Target, a RidA family protein from unclassified Bradyrhizobium: MGPGVRPDDTLLWGWTARSPRPASTGYPAPLAGTNGNSAFALIHKGAVGVSDRLNISSGYPFEDVYGYARAVRVGEQIFVSGTTARGPDLDRDVYAQAQSVIGLIAEALQKAGAELRHVVRTVVYLTDMADTDAVALAHSEAFGTIRPASTLVKVAGLTPATARVEIEVTAIIHDRAS
Starting binder, the first incumbent: GLSKEERDALKEKLLDEFDEKIEELFKEFGVTDEERAKGMRSLLRAKISAGKIESVEDLREEAKRLYEKYRKQLEAQ

Folding the sequences together gives this model.
Amino acid sequence: MGPGVRPDDTLLWGWTARSPRPASTGYPAPLAGTNGNSAFALIHKGAVGVSDRLNISSGYPFEDVYGYARAVRVGEQIFVSGTTARGPDLDRDVYAQAQSVIGLIAEALQKAGAELRHVVRTVVYLTDMADTDAVALAHSEAFGTIRPASTLVKVAGLTPATARVEIEVTAIIHDRAS
Amino acid sequence: GLSKEERDALKEKLLDEFDEKIEELFKEFGVTDEERAKGMRSLLRAKISAGKIESVEDLREEAKRLYEKYRKQLEAQ
């Protein structure tokens, strides 16, 4: 279950609201007055205009209810909202949930023109500190060579209640395409 | 081959089958600290899910490694 209004228990402030994913949330920053962007594709990581803002949607219904984007890119900086596992992955152990979360984050980064290697900051929220090493295994598998600044803390709860880990990231595109 | 959903289901079944063995190993090694046991259980289950533990013998070796690491950390305090 993952729709916005739950048939079972959605008392956690509607974090799982359902709606179709909006298709029109982002405004790439194309070069003004040009449609010849072949060189643009060759340097795609640095193609977004410095002053433009791009909102990325994942179609998660609560985005419209709460008023947030899956990710926001401003210039070379990308902020990915706190992300939990979805659907059947919420029934899996915390390592699997963390892998699922990182996959969703990677998708959001890709839509914003970035990759995991651009991540400079992670914040990891656990519901149980005993899960630290299991989540660290997943985090290390994804970020071990990237080595972002990181915070890992326990929180009183996450939405939905079956989420055992939530991760948010900040990425900065610092290696313009050569 | 197996779909992602089918592979995930097999991993969960394997985890269920090893849960009792994990607790037997904790008893054998004398793991009595509840917080440490909880952490070791969570990590051992993660390693089974990651495919790093595929047999009872793998499980025993890793559980012993984690127990010895814990013991050394406790002794260093």
């Amino acid at each position: 279950m993952g729709p916005g209004v739950r048939p079972d228990d959605t008392l956690l402030w509607g974090w799982t609201a359902r709606s179709p994913r909006p298709a029109s949330t982002g405004y790439p920053a194309p070069l003004a007055g040009t449609n010849g962007n072949s060189a643009f594709a060759l340097i795609h990581k640095g193609a977004v205009g410095v002053s433009d803002r791009l909102n990325i949607s994942s179609g998660y219904p609560f985005e419209d209810v709460y008023g947030y984007a899956r990710a926001v890119r401003v210039g070379e900086q990308i902020f990915v909202s706190g992300t939990t596992a979805r659907g059947p992955d919420l029934d899996r152990d915390v390592y699997a949930q963390a892998q699922s979360v990182i996959g969703l984050i990677a998708e959001a980064l890709q839509k914003a023109g970035a990759e995991l290697r651009h991540v400079v900051r992670t914040v990891v929220y656990l519901t149980d500190m005993a899960d630290t090493d299991a989540v660290a295994l997943a985090h290390s598998e994804a970020f071990g060579t990237i080595r972002p600044a990181s915070t890992l803390v326990k929180v009183a709860g996450l939405t939905p209640a079956t989420a055992r880990v939530e991760i948010e990231v900040t990425a900065i595109i610092h290696d313009r395409a050569s | 081959g197996l779909s992602k959903e089918e592979r995930d289901a097999l991993k969960e079944k394997l985890l269920d089958e090893f849960d009792e063995k994990i607790e037997e190993l904790f008893k054998e090694f004398g793991v009595t600290d509840e917080e440490r046991a909880k952490g070791m259980r969570s990590l051992l289950r993660a390693k089974i899910s990651a495919g790093k533990i595929e047999s009872v013998e793998d499980l025993r070796e890793e559980a012993k490694r984690l127990y010895e690491k814990y013991r050394k950390q406790l002794e260093a305090q």

Every structure and every outcome described here is a computational prediction, judged at the modelled interface, and none has been measured in the laboratory.

## A to N at position 46

The first variant carries an A to N swap at position 46, in the binder's second helix. It ranks worse than the starting design in silico, so the starting design remains the incumbent. There, the binder's A46 is a small nonpolar contact, resting against the target's Y95 and A134, an aromatic ring and another small residue. With N46 the model no longer gives a trustworthy placement of the binder, so there are no new contacts to compare. A likely reason is size: asparagine is bulkier than alanine, and the space between the two helical surfaces may not accommodate it.

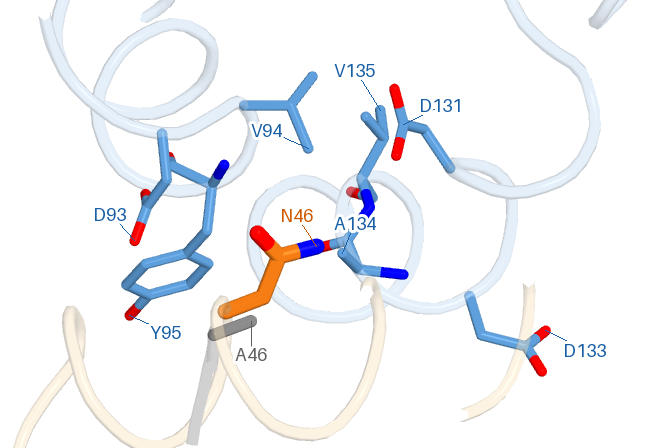
The A to N swap at binder position 46, with the old side chain in gray, the new one in orange and target residues including Y95 and A134 in blue; the variant is laid onto the earlier design's pose. Dashes in these pictures mark polar contacts in a single prediction; only those that persist from model to model count as bonds in the text.

## L to R at position 43

This variant swaps L to R at position 43, also in the binder's second helix. It underperforms the incumbent in silico and is not carried forward. The binder's L43 lies against the target's D133, touching an acidic residue without pairing with its charge. On paper, arginine could offer that acid an opposite charge, yet the prediction for R43 yields no dependable binding arrangement, and no such pairing can be claimed. The long, charged side chain may be a poor replacement for a compact nonpolar one here.

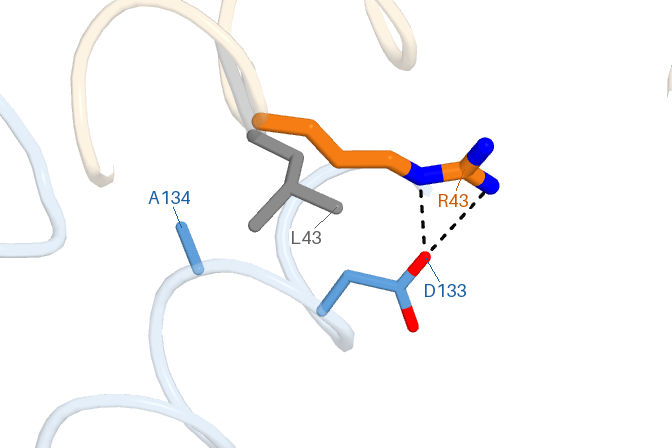
The L to R swap at binder position 43, shown with target residues D133 and A134.

## A to K at position 50

Here the swap is A to K at position 50, one helical turn beyond position 46. Predicted affinity is lower, and the incumbent stays as it was. The binder's A50 sits against the target's Y95, the same tyrosine that A46 meets. Once lysine takes its place, the modelled complex becomes too uncertain for contacts to be assigned. Lysine is much longer than alanine and carries a charge; its bulk alone could be enough to disturb a close approach to the tyrosine.

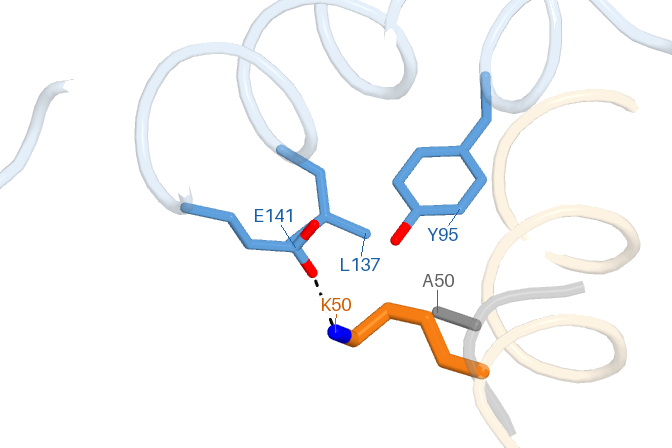
The A to K swap at binder position 50, shown with target residues Y95, L137 and E141.

## L to I at position 43

Position 43 now receives a gentler change, L to I. The variant is computed to be neutral, ranking about level with the incumbent, which is kept. The contact is equally steady: L43 lies against the target's D133 before the swap, and I43 does so after it. Leucine and isoleucine are similar in size and both nonpolar, differing mainly in where the chain branches, which plausibly explains why so little changes.

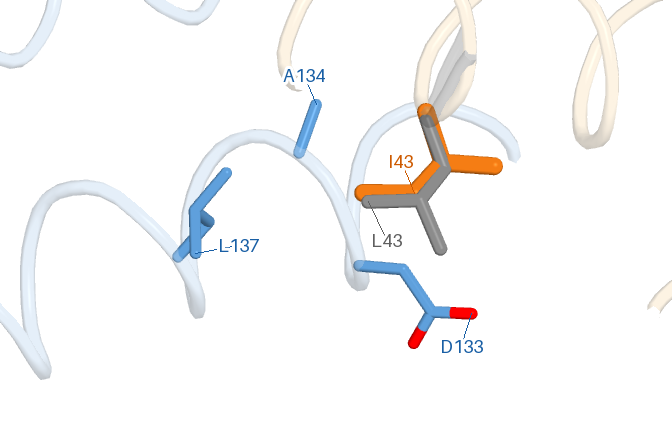
The L to I swap at binder position 43, shown with target residues D133, A134 and L137.

## A to D at position 46

This variant returns to position 46 with an A to D swap. It is computed to be unfavorable, and the incumbent retains alanine. A46 makes its nonpolar contact with the target's Y95 and A134, while D46 leaves the prediction without a reliable pose. Aspartate is larger than alanine and also negatively charged, and the target already presents acidic D131 and D133 in the neighborhood. Bulk, charge or both may be at fault; this swap cannot separate them.

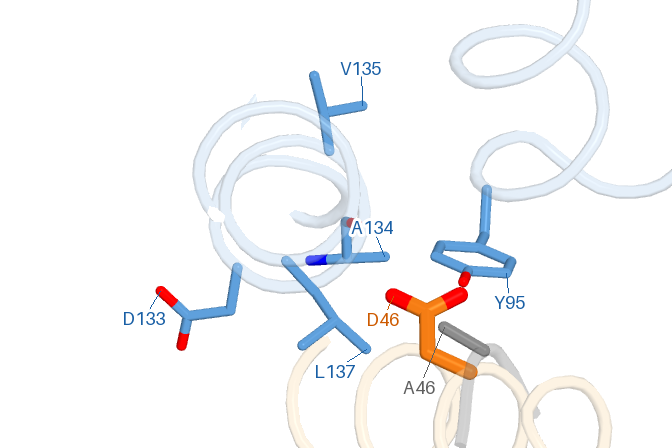
The A to D swap at binder position 46, laid onto the earlier design's pose, with target residues including Y95, D133 and A134.

## A to L at position 46

The same position is now given a nonpolar side chain, A to L. The variant ranks worse, and A46 stays in the incumbent. Leucine keeps the greasy character of alanine and adds volume, so it might have been expected to cover more of the target's Y95 and A134. Instead, the predicted complex loses its confident arrangement. Since polarity is not the issue with leucine, the inference that this site is short of room gains support.

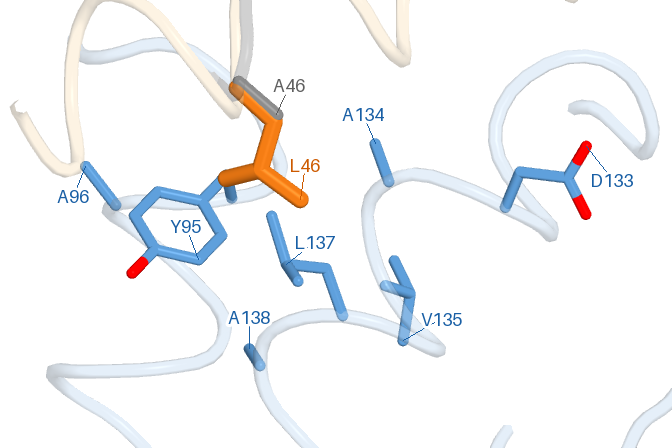
The A to L swap at binder position 46, laid onto the earlier design's pose, with target residues including Y95, A134 and L137.

## E to N at position 35

This swap is E to N at position 35, near the start of the binder's second helix. In silico the variant performs about the same as the incumbent, which is left unchanged. The binder's E35 is close to the target's D128, and two negative charges near each other should repel. Asparagine removes the binder's charge but forms no lasting contact of its own. The even result suggests that the repulsion costs little here, or that its relief is offset by something the contacts do not show.

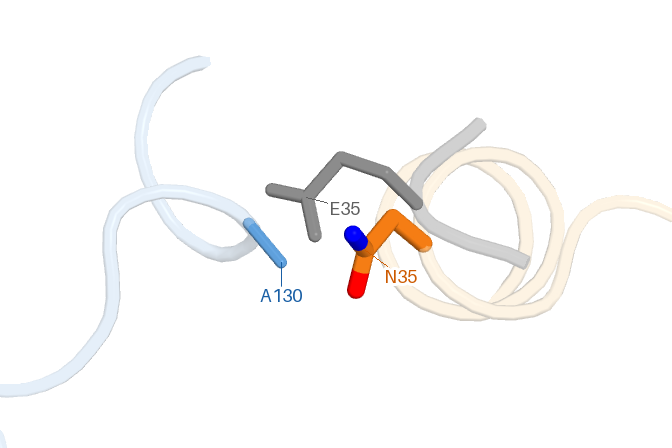
The E to N swap at binder position 35, shown with target residue A130.

## A to H at position 50

At position 50 the swap is now A to H. Predicted affinity is lower than the incumbent's, so A50 is retained. Histidine brings an aromatic ring, which in principle could stack on the target's Y95, the residue A50 rests against. The model offers no well-defined pose in which to see that happen. As with lysine at this position, the added bulk is a reasonable suspect.

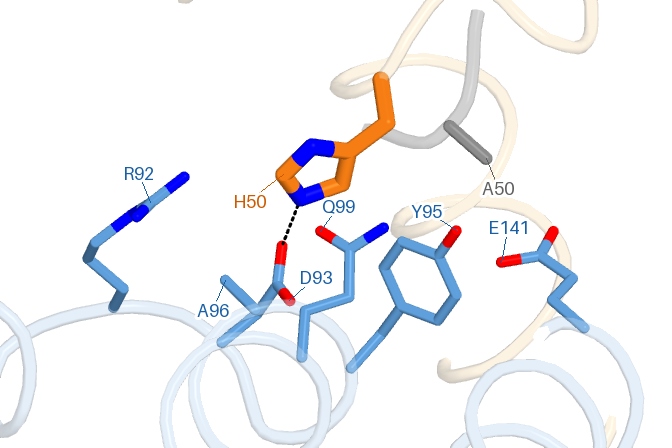
The A to H swap at binder position 50, shown with target residues including R92, D93, Y95 and E141.

## E to D at position 12

This variant changes E to D at position 12, in the binder's first helix. It outperforms the incumbent in silico and becomes the new incumbent. The charge is the same and the side chain is only one carbon shorter, but the neighbors differ. E12 is near the target's D93, an acid facing an acid. D12 instead lies against the target's R92 and forms a salt bridge with it. Trading a like-charge encounter for an opposite-charge pair is a plausible source of the gain.

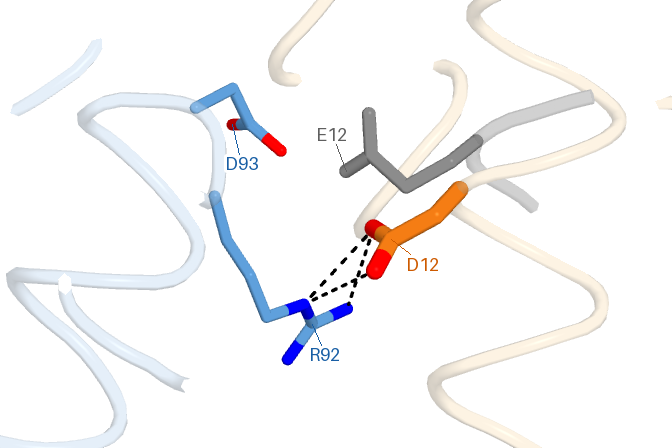
The E to D swap at binder position 12, shown with target residues R92 and D93.

## K to R at position 38

With D12 in place, the next swap is K to R at position 38, in the second helix. This variant also ranks better, and it takes over as the incumbent. Both side chains are positively charged, and both form a salt bridge with the target's D128. The rest of the contact picture is mixed: K38 also touches the target's A130, a contact not seen for R38, and in the first helix D8 no longer lies against the target's R92. Two like-charge approaches fade as well, K4 to R92 and D8 to D89. Keeping the positive charge fits the result, but the contacts do not clearly explain why arginine is predicted to be superior.

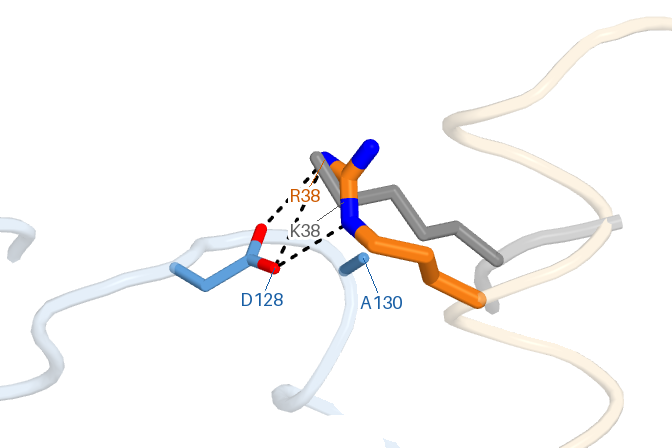
The K to R swap at binder position 38, shown with target residues D128 and A130.

## A to R at position 46

Built on the incumbent with D12 and R38, this variant swaps A to R at position 46. It ranks far worse, and the incumbent stands. A46 still rests on the target's Y95 and A134, and arginine in its place leaves no credible pose to examine. The acidic residues nearby on the target, D131 and D133, might seem to invite a positive charge. Any such attraction is evidently not enough in the model, perhaps because arginine is so much larger than alanine.

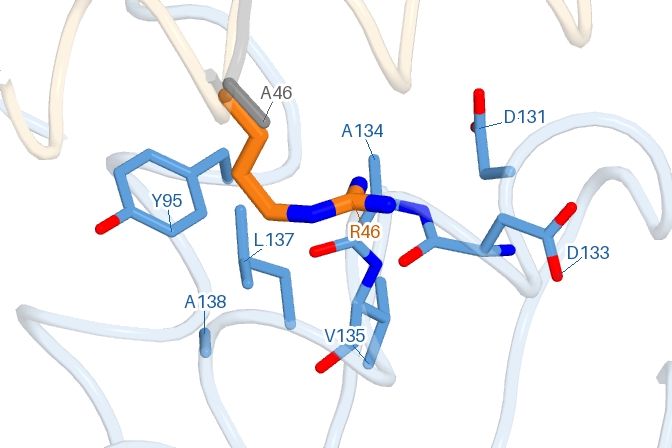
The A to R swap at binder position 46, laid onto the earlier design's pose, with target residues including Y95, D131, D133 and A134.

## A to T at position 46

The swap here is A to T at position 46, a more modest enlargement. Even so, it is computed to be strongly unfavorable, and alanine is kept. Threonine is uncharged and only a little bigger than alanine, yet the contacts with the target's Y95 and A134 cannot be recovered from a confident model. The small step in size may already be too much, though threonine's hydroxyl group also adds polarity.

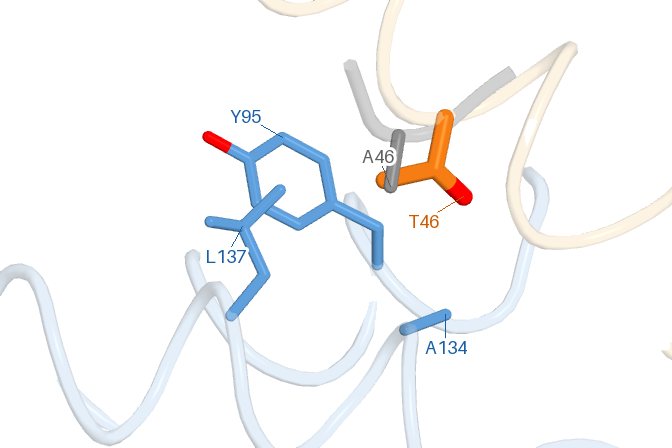
The A to T swap at binder position 46, shown with target residues Y95, A134 and L137.

## A to V at position 50

This variant swaps A to V at position 50. It falls far below the incumbent in predicted affinity and is set aside. In the current incumbent, the binder's A50 makes only light contact with the target's Y95, L137 and E141. Valine is nonpolar like alanine, and might have filled in that loose contact, but the prediction loses its certainty. Because valine adds volume without charge or polarity, crowding is again the simplest inference.

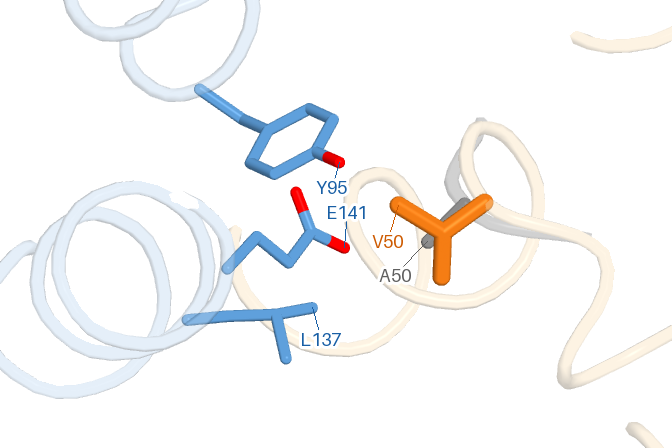
The A to V swap at binder position 50, laid onto the earlier design's pose, with target residues Y95, L137 and E141.

## R to E at position 38

Position 38 now has its charge reversed, R to E. The variant underperforms by a wide margin in silico, and R38 remains in the incumbent. R38 forms a salt bridge with the target's D128. Glutamate would set a negative charge against a negative charge, and the model finds no firm placement for the complex. Loss of the opposite-charge pair, with repulsion in its stead, probably accounts for the fall.

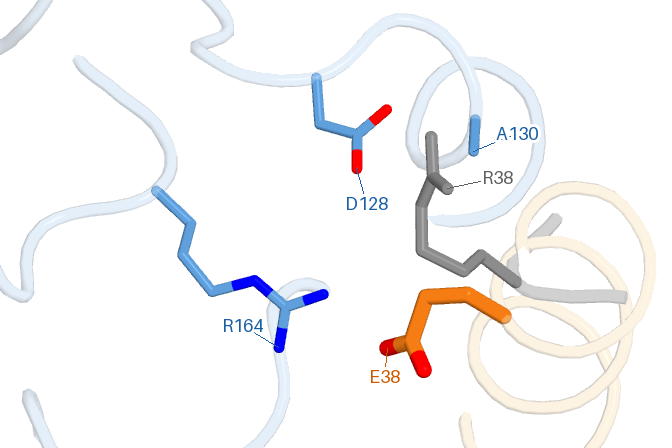
The R to E swap at binder position 38, shown with target residues D128, A130 and R164.

## S to L at position 49

This variant swaps S to L at position 49, between the two alanines at 46 and 50. It is computed to be favorable, outranking the incumbent and replacing it. S49 rests on the target's Y95; L49 rests on both Y95 and D93. In the first helix, D8 again lies against the target's R92, while the like-charge approaches of K4 to R92 and D8 to D89 also return. A larger nonpolar side chain can cover more of the tyrosine, which may be why leucine is preferred.

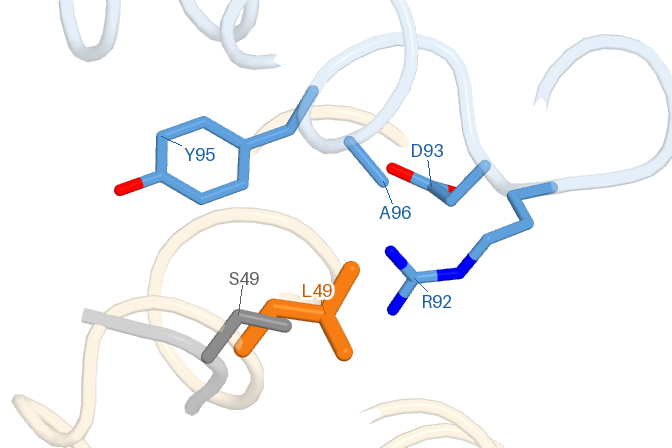
The S to L swap at binder position 49, shown with target residues R92, D93, Y95 and A96.

## The final design

The last incumbent is the best design overall. It combines D12, R38 and L49, and its predicted affinity is far higher than that of the starting design.

Final binder: GLSKEERDALKDKLLDEFDEKIEELFKEFGVTDEERARGMRSLLRAKILAGKIESVEDLREEAKRLYEKYRKQLEAQ

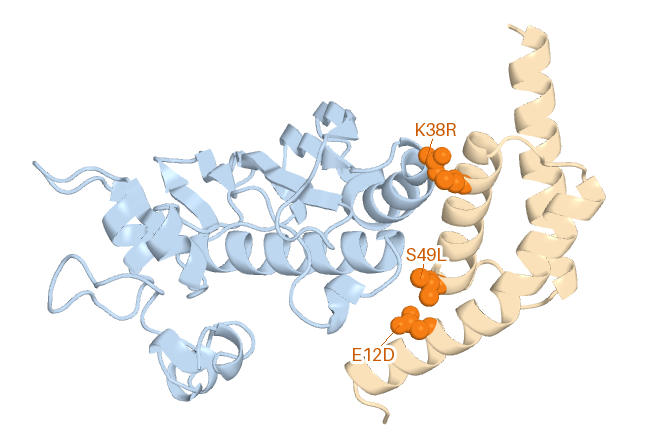
The whole final complex, with the target in pale blue, the binder in pale orange and the side chains that differ from the starting design as orange spheres.

## What this target wants from a binder

The predictions favor a two-helix binder that matches charges at the edges and stays slim where its second helix meets the target's Y95. At positions 46 and 50, small alanine is preferred. Every replacement tried, whether charged, polar or nonpolar, is larger and ranks worse, so bulk is best avoided at both. Position 49 is different: there leucine outranks serine, and a larger nonpolar side chain against Y95 and D93 appears welcome.

Position 38 calls for a positive charge facing the target's D128. Arginine ranks above lysine, for reasons the contacts leave open, while glutamate is strongly disfavored. At position 12, a short acid that can pair with the target's R92 is preferred to the longer glutamate. Position 43, against D133, accepts leucine or isoleucine about equally but not arginine, so an acidic neighbor alone does not justify a positive side chain. Position 35 is tolerant: removing its negative charge near D128 brings no clear change.

Other contacts in the final model were never varied, so their importance is untested. They include salt bridges from the binder's K4 to D89, D8 to R92 and R45 to D93, and a hydrogen bond between S42 and D131. Keeping them is the cautious choice.